Nanobody substitutions against a Phascolarctobacterium glycosyltransferase

The target is a glycosyltransferase family 2 protein from Phascolarctobacterium, possibly a single domain of it: MNKEPLINIIVPVYNTEKYIRKCLDSIVNQTYRNLEIILVDDGSTDSSGDICDEYAHKDARIKVIHKENGGVSSARNAALDLCTPGGGTSLPLLTVMIG

The starting binder is this nanobody, numbered sequentially along its chain: QVQLQESGGGLVQAGGSLRVSCAASGRTDSIQIMAWFRQAPGKEREFLAAMYSYGSARYGDSVRGRFTISRDYAKNSVDLQLDGLRPEDTAVYYCAAVTGYIEDYGVPIDLYWGQGTQVTVSS

Backbone model:
């Protein structure tokens, strides 16, 4: 039985407390299971960061980075540094950027 | 949904070249990544290359410098140029597509595979 390839999902998060739960539920409940989900809390001032942490406690595929606000490019770069390399490479192989 | 059709496989002598193509049809506007993998008998499927929707390319370590991924907009296809072929490159070559789109409330992710195309490299 062949392994499914790992898909990295990078989710920049900034002051989205109203929507983040629905977003994360959609990602977590997909039929594709081999996911690494990286939530980058880009200095949120609402409960977005706490919600990210809550989901990471419930699903081992989720990793959370909390950083000072620096915008989408900064959040993407922080997540790429954390990503698990697929197939032995130093770069993420199948990465989807959300947001 | 998305359908993928590979073509261009065949028999080639060591040191030779071959170009494999992957044509996508269906909801192709939802494709975020087009990628090539291969699988030799008894081995796990191996990543070769990926083309992201914004034109970036990434390559697996084992094929860096020998294989080139490119997009052919006229044919709506993603091609993999295989150069410097060796007998160990013998495998079924598979195209894959990762789909996804962003809504306010969710991002459905799906992975689609083609049927594969055989590449055989003789010594």
């Amino acid at each position: 039985m062949n392994k499914e390839p790992l898909i990295n999902i990078i989710v920049p998060v900034y002051n989205t407390e109203k929507y983040i739960r629905k977003c994360l539920d959609s990602i977590v409940n997909q039929t594709y299971r081999n996911l690494e989900i990286i939530l980058v809390d880009d200095g949120s001032t609402d409960s977005s960061g706490d919600i990210c942490d809550e989901y990471a406690h419930k699903d081992a595929r989720i990793k959370v980075i909390h950083k000072e606000n620096g915008g989408v490019s900064s959040a993407r770069n922080a997540a790429l540094d954390l990503c698990t390399p697929g197939g032995g490479t130093s770069l993420p192989l199948l990465t989807v950027m959300i947001g | 949904q998305v359908q993928l059709q590979e073509s261009g496989g065949g028999l080639v002598q060591a040191g030779g070249s071959l170009r494999v193509s992957c044509a996508a049809s269906g909801r192709t506007d939802s494709i975020q990544i087009m990628a090539w993998f291969r699988q030799a008998p008894g081995k796990e499927r191996e990543f070769l290359a990926a083309m992201y929707s914004y034109g970036s390319a990434r390559y697996g370590d084992s094929v860096r410098g020998r294989f080139t991924i490119s997009r052919d907009y006229a044919k709506n296809s993603v091609d993999l140029q295989l150069d410097g072929l060796r007998p160990e490159d013998t495998a079924v070559y598979y195209c894959a597509a990762v789909t996804g789109y962003i809504e306010d409330y969710g991002v459905p992710i799906d992975l689609y595979w083609g049927q594969g195309t055989q590449v055989t490299v003789s010594s």

All structures here are computed, so read every effect on binding as a prediction rather than a measurement.

Is the predicted effect of R58G/G106A/I109M on affinity positive, negative or null? Negative. In the starting binder, Arg58 in CDR2 grazes target Leu91 and Pro92, and Gly106 in CDR3 grazes target Cys23 and Ser26. Ile109, also in CDR3, packs against target Ile9 and Gln30, with a backbone hydrogen bond to the latter. The variant has no reliable pose, and the starting design remains the running best.

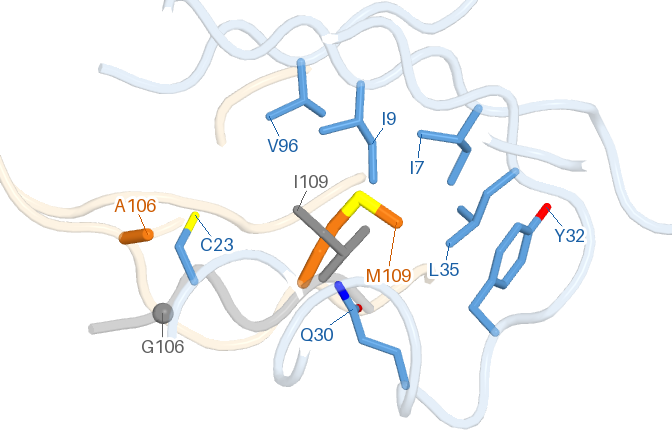
I109M and G106A laid onto the earlier pose near target Ile9, Cys23 and Gln30, with old side chains gray, new ones orange and target residues blue. Each close-up shows one of several predicted models, with close polar atoms joined by dashes; a bond that most other predictions lack is treated as absent in the text.

Put plainly, is R58L expected to help or harm binding? Harm it. Replacing the long, charged arginine with leucine leaves the binder without a dependable pose. Arg58's light touch on target Leu91 and Pro92 does not explain this.

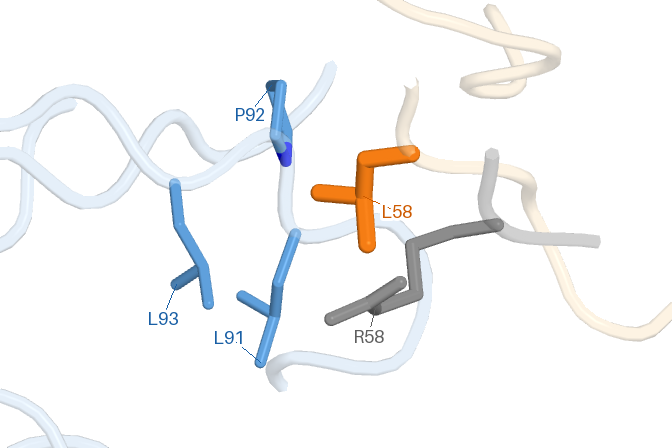
R58L beside target Leu91, Pro92 and Leu93.

Suppose only variants predicted to improve binding are worth making. Does I109M qualify? No, modelled binding goes down, and again no clear pose emerges. Methionine is hydrophobic but unbranched and flexible, so it may fit against target Ile9 less snugly than isoleucine.

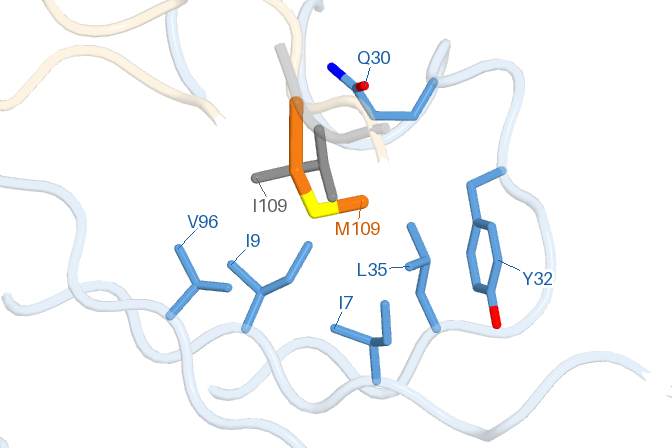
I109M among target Ile7, Ile9, Gln30 and Tyr32.

Consider G100L/I102L/Y105W, all in CDR3. Does it raise, lower or preserve predicted binding? It roughly preserves it. Leu100 reaches target Leu94 and Val96, where glycine made no lasting contact, and framework Phe47 picks up target Pro92. However, Leu102 loses isoleucine's packing on target Ile98. Tyr105 lay against target Tyr19 and Lys22 and shared a backbone hydrogen bond with Cys23, whereas Trp105 only brushes target Ser26. Gains and losses may cancel, and the variant is not kept.

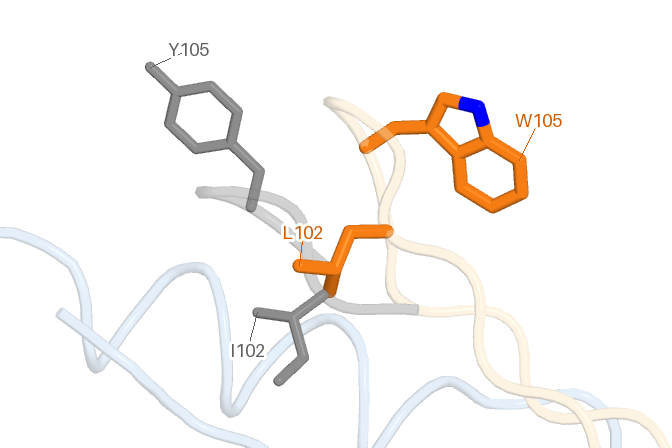
Y105W and I102L, with the old binder laid onto the new pose.

Does V107L help or hurt in the model? Neither. Val107 in CDR3 packs on target Ile98 and makes a backbone hydrogen bond to target Gln30, while leucine holds no steady contact. The contacts do not explain the tie, and valine stays.

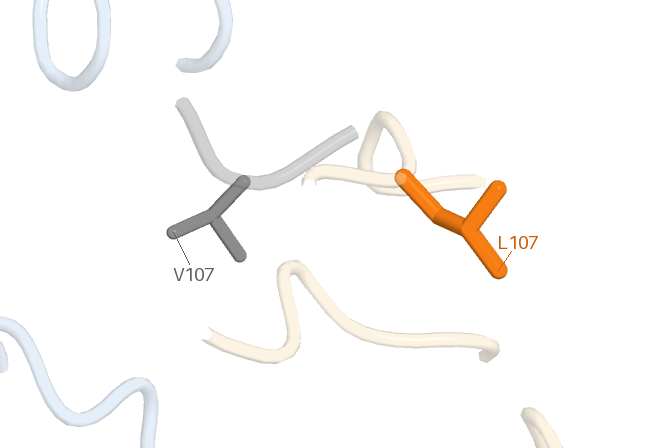
V107L, with the old binder laid onto the new pose.

Good or bad for predicted binding: R58L/I102T/G106D? Bad, with no trustworthy pose. Threonine puts a polar group where Ile102 met target Ile98, and aspartate adds charge near target Cys23 and Ser26. Neither can be singled out, since R58L is unfavorable by itself.

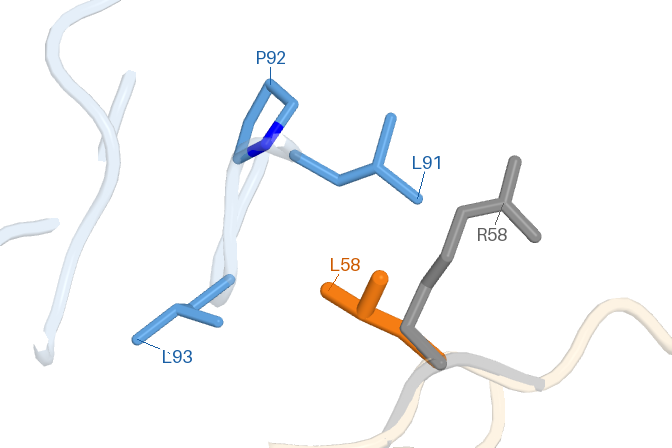
R58L laid onto the earlier pose beside target Leu91, Pro92 and Leu93.

Is the computed effect of I33F on affinity positive, negative or null? About null. Ile33 in CDR1 rests on Leu94 and Thr95 in a target strand. The larger phenylalanine sits on target Leu91, Pro92 and Leu93 instead, the pose shifts, and binder Tyr105 loses target Tyr19. The ring seems to trade one patch for another, and it is not adopted.

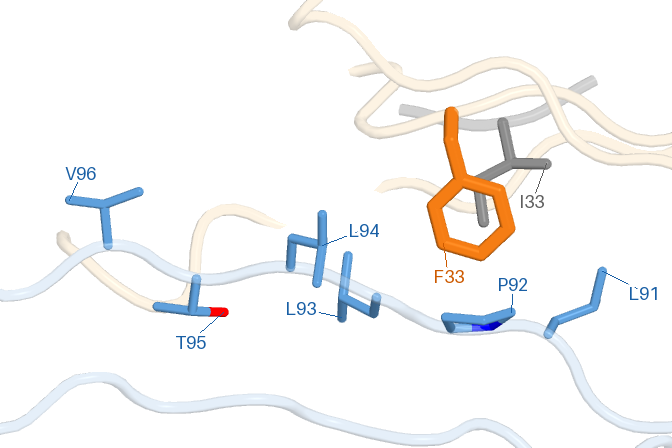
I33F along target Leu91 through Val96.

In plain terms, does Y54F/Y105W/P108T help or harm predicted binding? It helps, and the variant becomes the running best. In CDR2, Phe54 packs on target Arg76 and Leu80, where tyrosine had no stable contact. Trp105 keeps target Tyr19 and the backbone bond to Cys23, and trades packing on target Lys22 for Ile98. Thr108 in CDR3, like proline before it, only skims target Gln30. Binder Asp104 also gains a salt bridge with target Lys22, and binder Val107 gains target Ile27. CDR3 appears better seated, but no single substitution can take the credit.

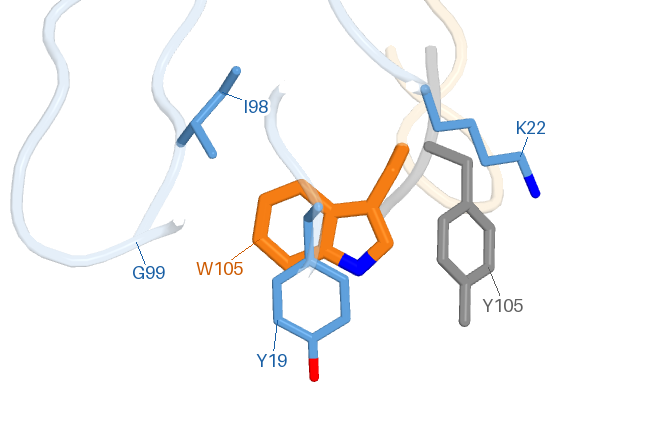
Y105W near target Tyr19, Lys22 and Ile98.

If the bar is stronger predicted binding, does F54P clear it? No, binding is about flat. Proline gives up the ring's contacts with target Arg76 and Leu80, and the pose moves. Those contacts therefore look dispensable, although Phe54 stays.

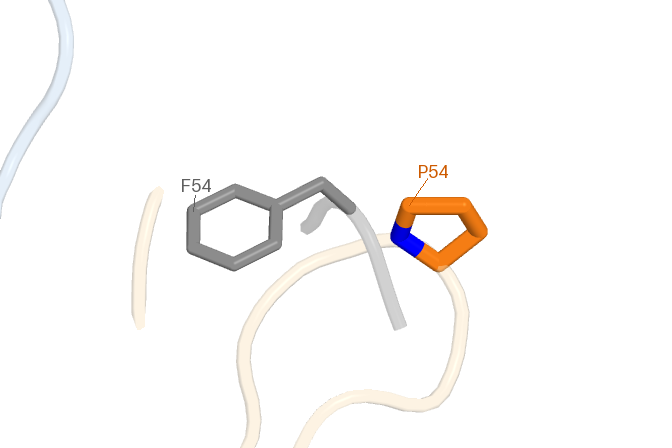
F54P, with the old binder laid onto the new pose.

Take I109Y. Does it raise, lower or preserve modelled binding? It lowers it sharply. Tyrosine still packs on target Ile9 and Gln30, but swaps the backbone bond to Gln30 for a hydrogen bond to target Thr95. Binder Phe47 gains a backbone bond with target Gly88, while binder Val98 loses target Ile7. The ring is probably too bulky for the site, and the new bonds do not compensate.

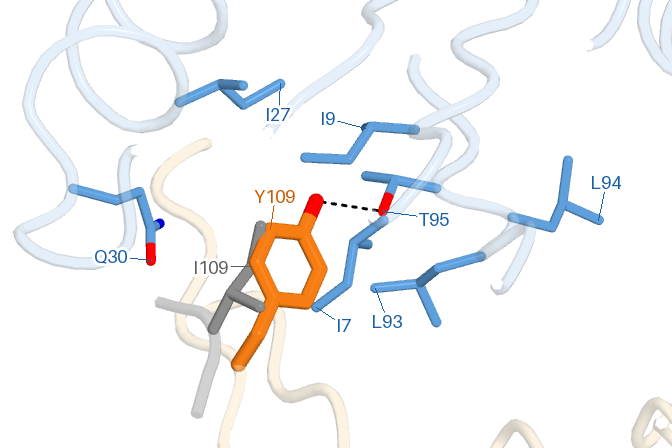
I109Y among target Ile7, Ile9, Gln30 and Thr95.

Is G100L on its own predicted to help or hurt? It helps, and is carried forward. Glycine has no side chain to offer, whereas leucine packs on target Val96 and Ile98. Covering this hydrophobic stretch of strand likely outweighs the loss of binder Ile109's packing on target Gln30.

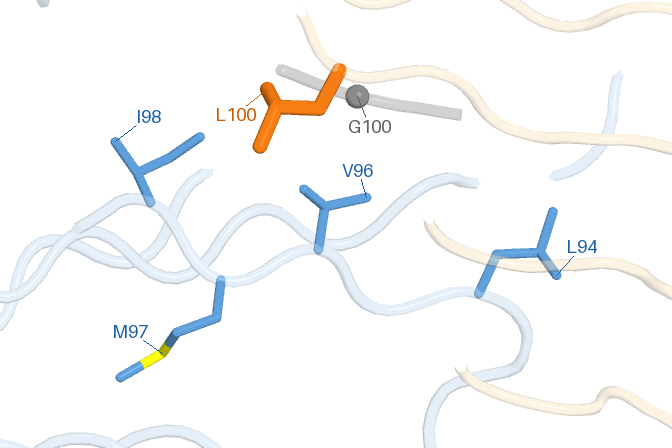
G100L beside target Leu94, Val96 and Ile98.

Good or bad for computed binding: G106T? Good, and it joins the running best. Gly106 only grazed Lys22 and Ser26 on the target helix. Threonine packs against that serine, and binder Ile102 regains target Ile98. A small branched side chain may both fill the gap and steady the loop.

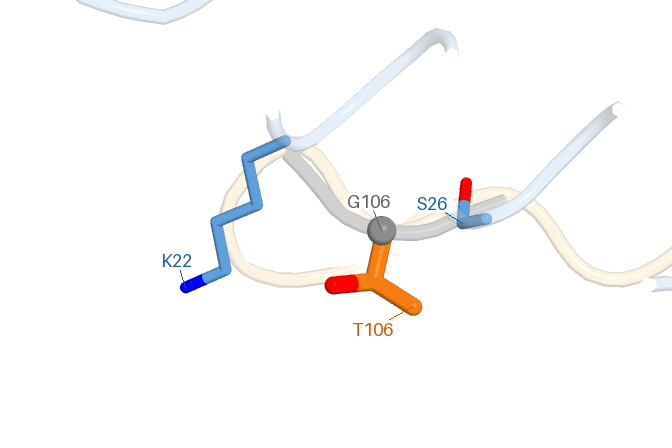
G106T beside target Lys22 and Ser26.

Is the expected effect of A50Y/Y52L/I109N on affinity positive, negative or null? Negative. In CDR2, Tyr50 packs on target Leu91 and Pro92, where alanine grazed target Leu94, and Leu52 loses tyrosine's contact with target Thr95. Asn109 keeps the backbone bond to target Gln30 and adds another hydrogen bond there, but gives up target Ile9. The pose shifts, binder Ile33 slides from target Leu94 and Thr95 to Pro92 and Leu93, and binder Leu100 loses target Ile98. Lost hydrophobic packing is a plausible cause, though the three substitutions cannot be separated.

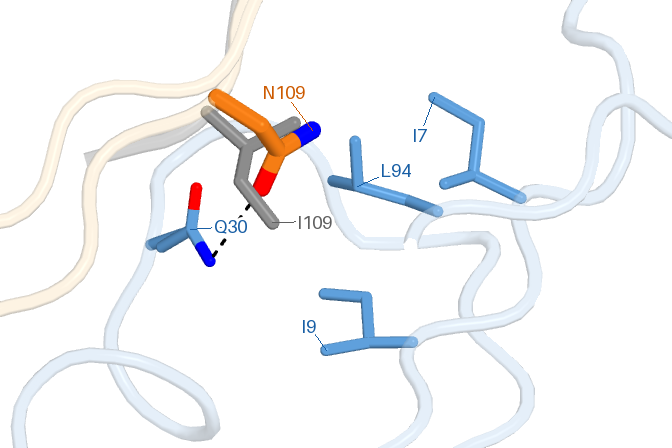
I109N near target Ile7, Ile9 and Gln30.

Simply put, does V98R help or harm binding in the model? It harms it badly. Val98 in CDR3 sits against target Ile7 and Leu94, and arginine keeps only Leu94. As the pose shifts, the binder picks up target Leu91 and Pro92, but its Ile33, Phe37 and Leu100 lose target Thr95, Pro5 and Ile98, respectively. A long, charged side chain probably cannot be accommodated in this nonpolar spot.

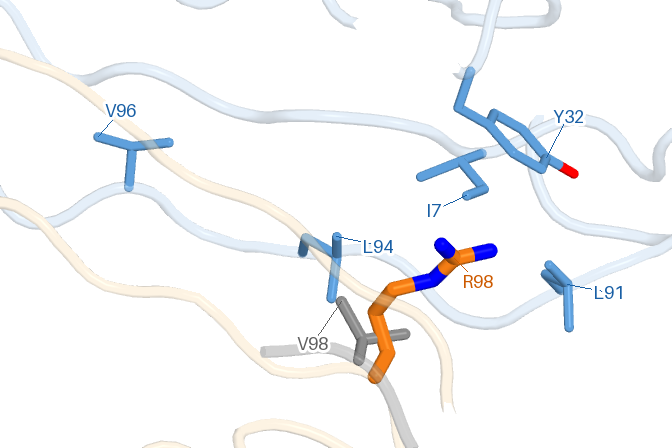
V98R among target Ile7, Tyr32, Leu94 and Val96.

Would V107L, made on the current running best, qualify as a predicted improvement? No, binding goes down. Leucine keeps valine's backbone bonds to target Ser26 and Gln30 and its packing on target Ile27 and Ile98. It even adds target Cys23, while binder Ile109 regains packing on target Gln30. These contacts do not explain the decline, but leucine offers no gain in either background.

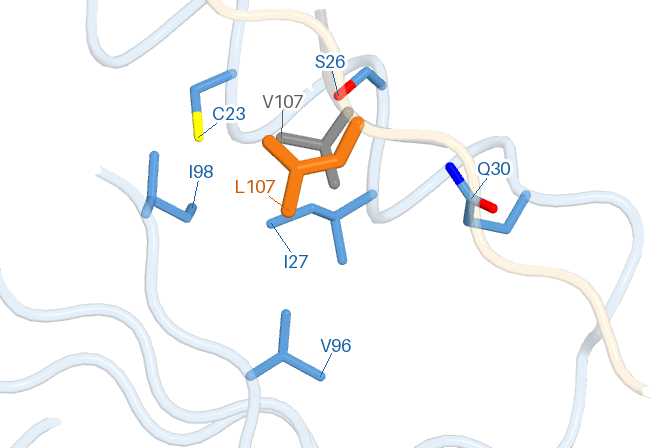
V107L among target Cys23, Ser26, Ile27, Gln30 and Ile98.

Consider I109W. Does it raise, lower or preserve predicted binding? It lowers it greatly. Tryptophan spreads over target Ile7, Ile9, Gln30, Tyr32 and Leu35, but loses the backbone bond to Gln30, and the pose shifts. Binder Phe37, Trp105 and Val107 gain contacts, while binder Ile33, Val98 and Leu100 lose target Thr95, Ile7 and Ile98, respectively. As with tyrosine, a large ring seems to make room for itself at its neighbors' expense.

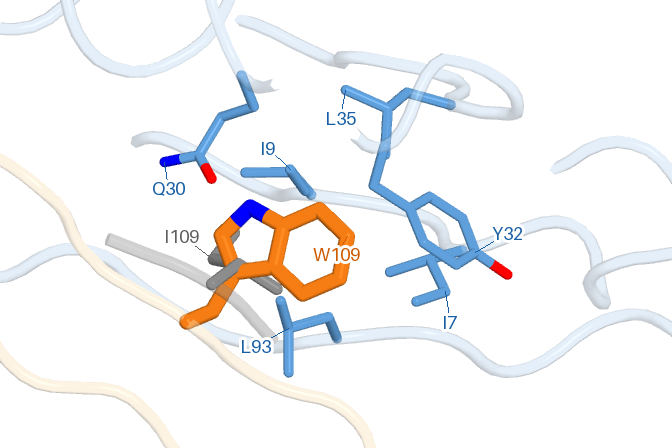
I109W among target Ile7, Ile9, Gln30, Tyr32 and Leu35.

The best design overall carries Y54F/G100L/Y105W/G106T/P108T. It has a confidently modelled interface and is predicted to bind far better than the start: QVQLQESGGGLVQAGGSLRVSCAASGRTDSIQIMAWFRQAPGKEREFLAAMYSFGSARYGDSVRGRFTISRDYAKNSVDLQLDGLRPEDTAVYYCAAVTLYIEDWTVTIDLYWGQGTQVTVSS

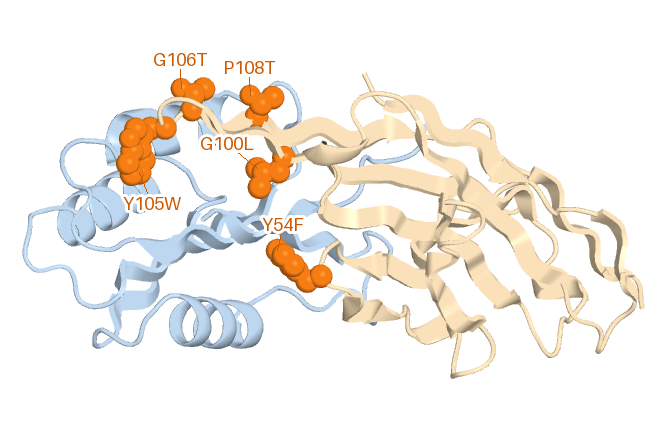
The whole final complex, with the target pale blue, the binder pale orange and side chains that differ from the start as orange spheres.

The predictions favor a binder that covers this target's hydrophobic strands with well-fitted aliphatic side chains, mostly from CDR3. Binder Val98 meets target Ile7 and Leu94, Leu100 meets target Val96 and Ile98, Ile102 also meets Ile98, and Ile109 meets target Ile9. Binder Ile33 and Tyr52 cover target Leu94 and Thr95, while binder Phe37, Leu111 and Trp113 gather around target Pro5.

Along the target helix, the favored binder has an acidic Asp104 opposite target Lys22, an aromatic residue at 105 against target Tyr19, a small Thr106 on target Ser26 and a compact Val107 on target Ile27. Backbone hydrogen bonds tie this loop to target Lys22, Cys23, Ser26 and Gln30.

In the binder, the predictions argue against arginine at 98, methionine or large rings at 109, leucine at 107 and replacing Arg58 with leucine. They favor adding modest side chains at the former glycines 100 and 106 over enlarging residues that already fit, even when the larger residue touches more of the target.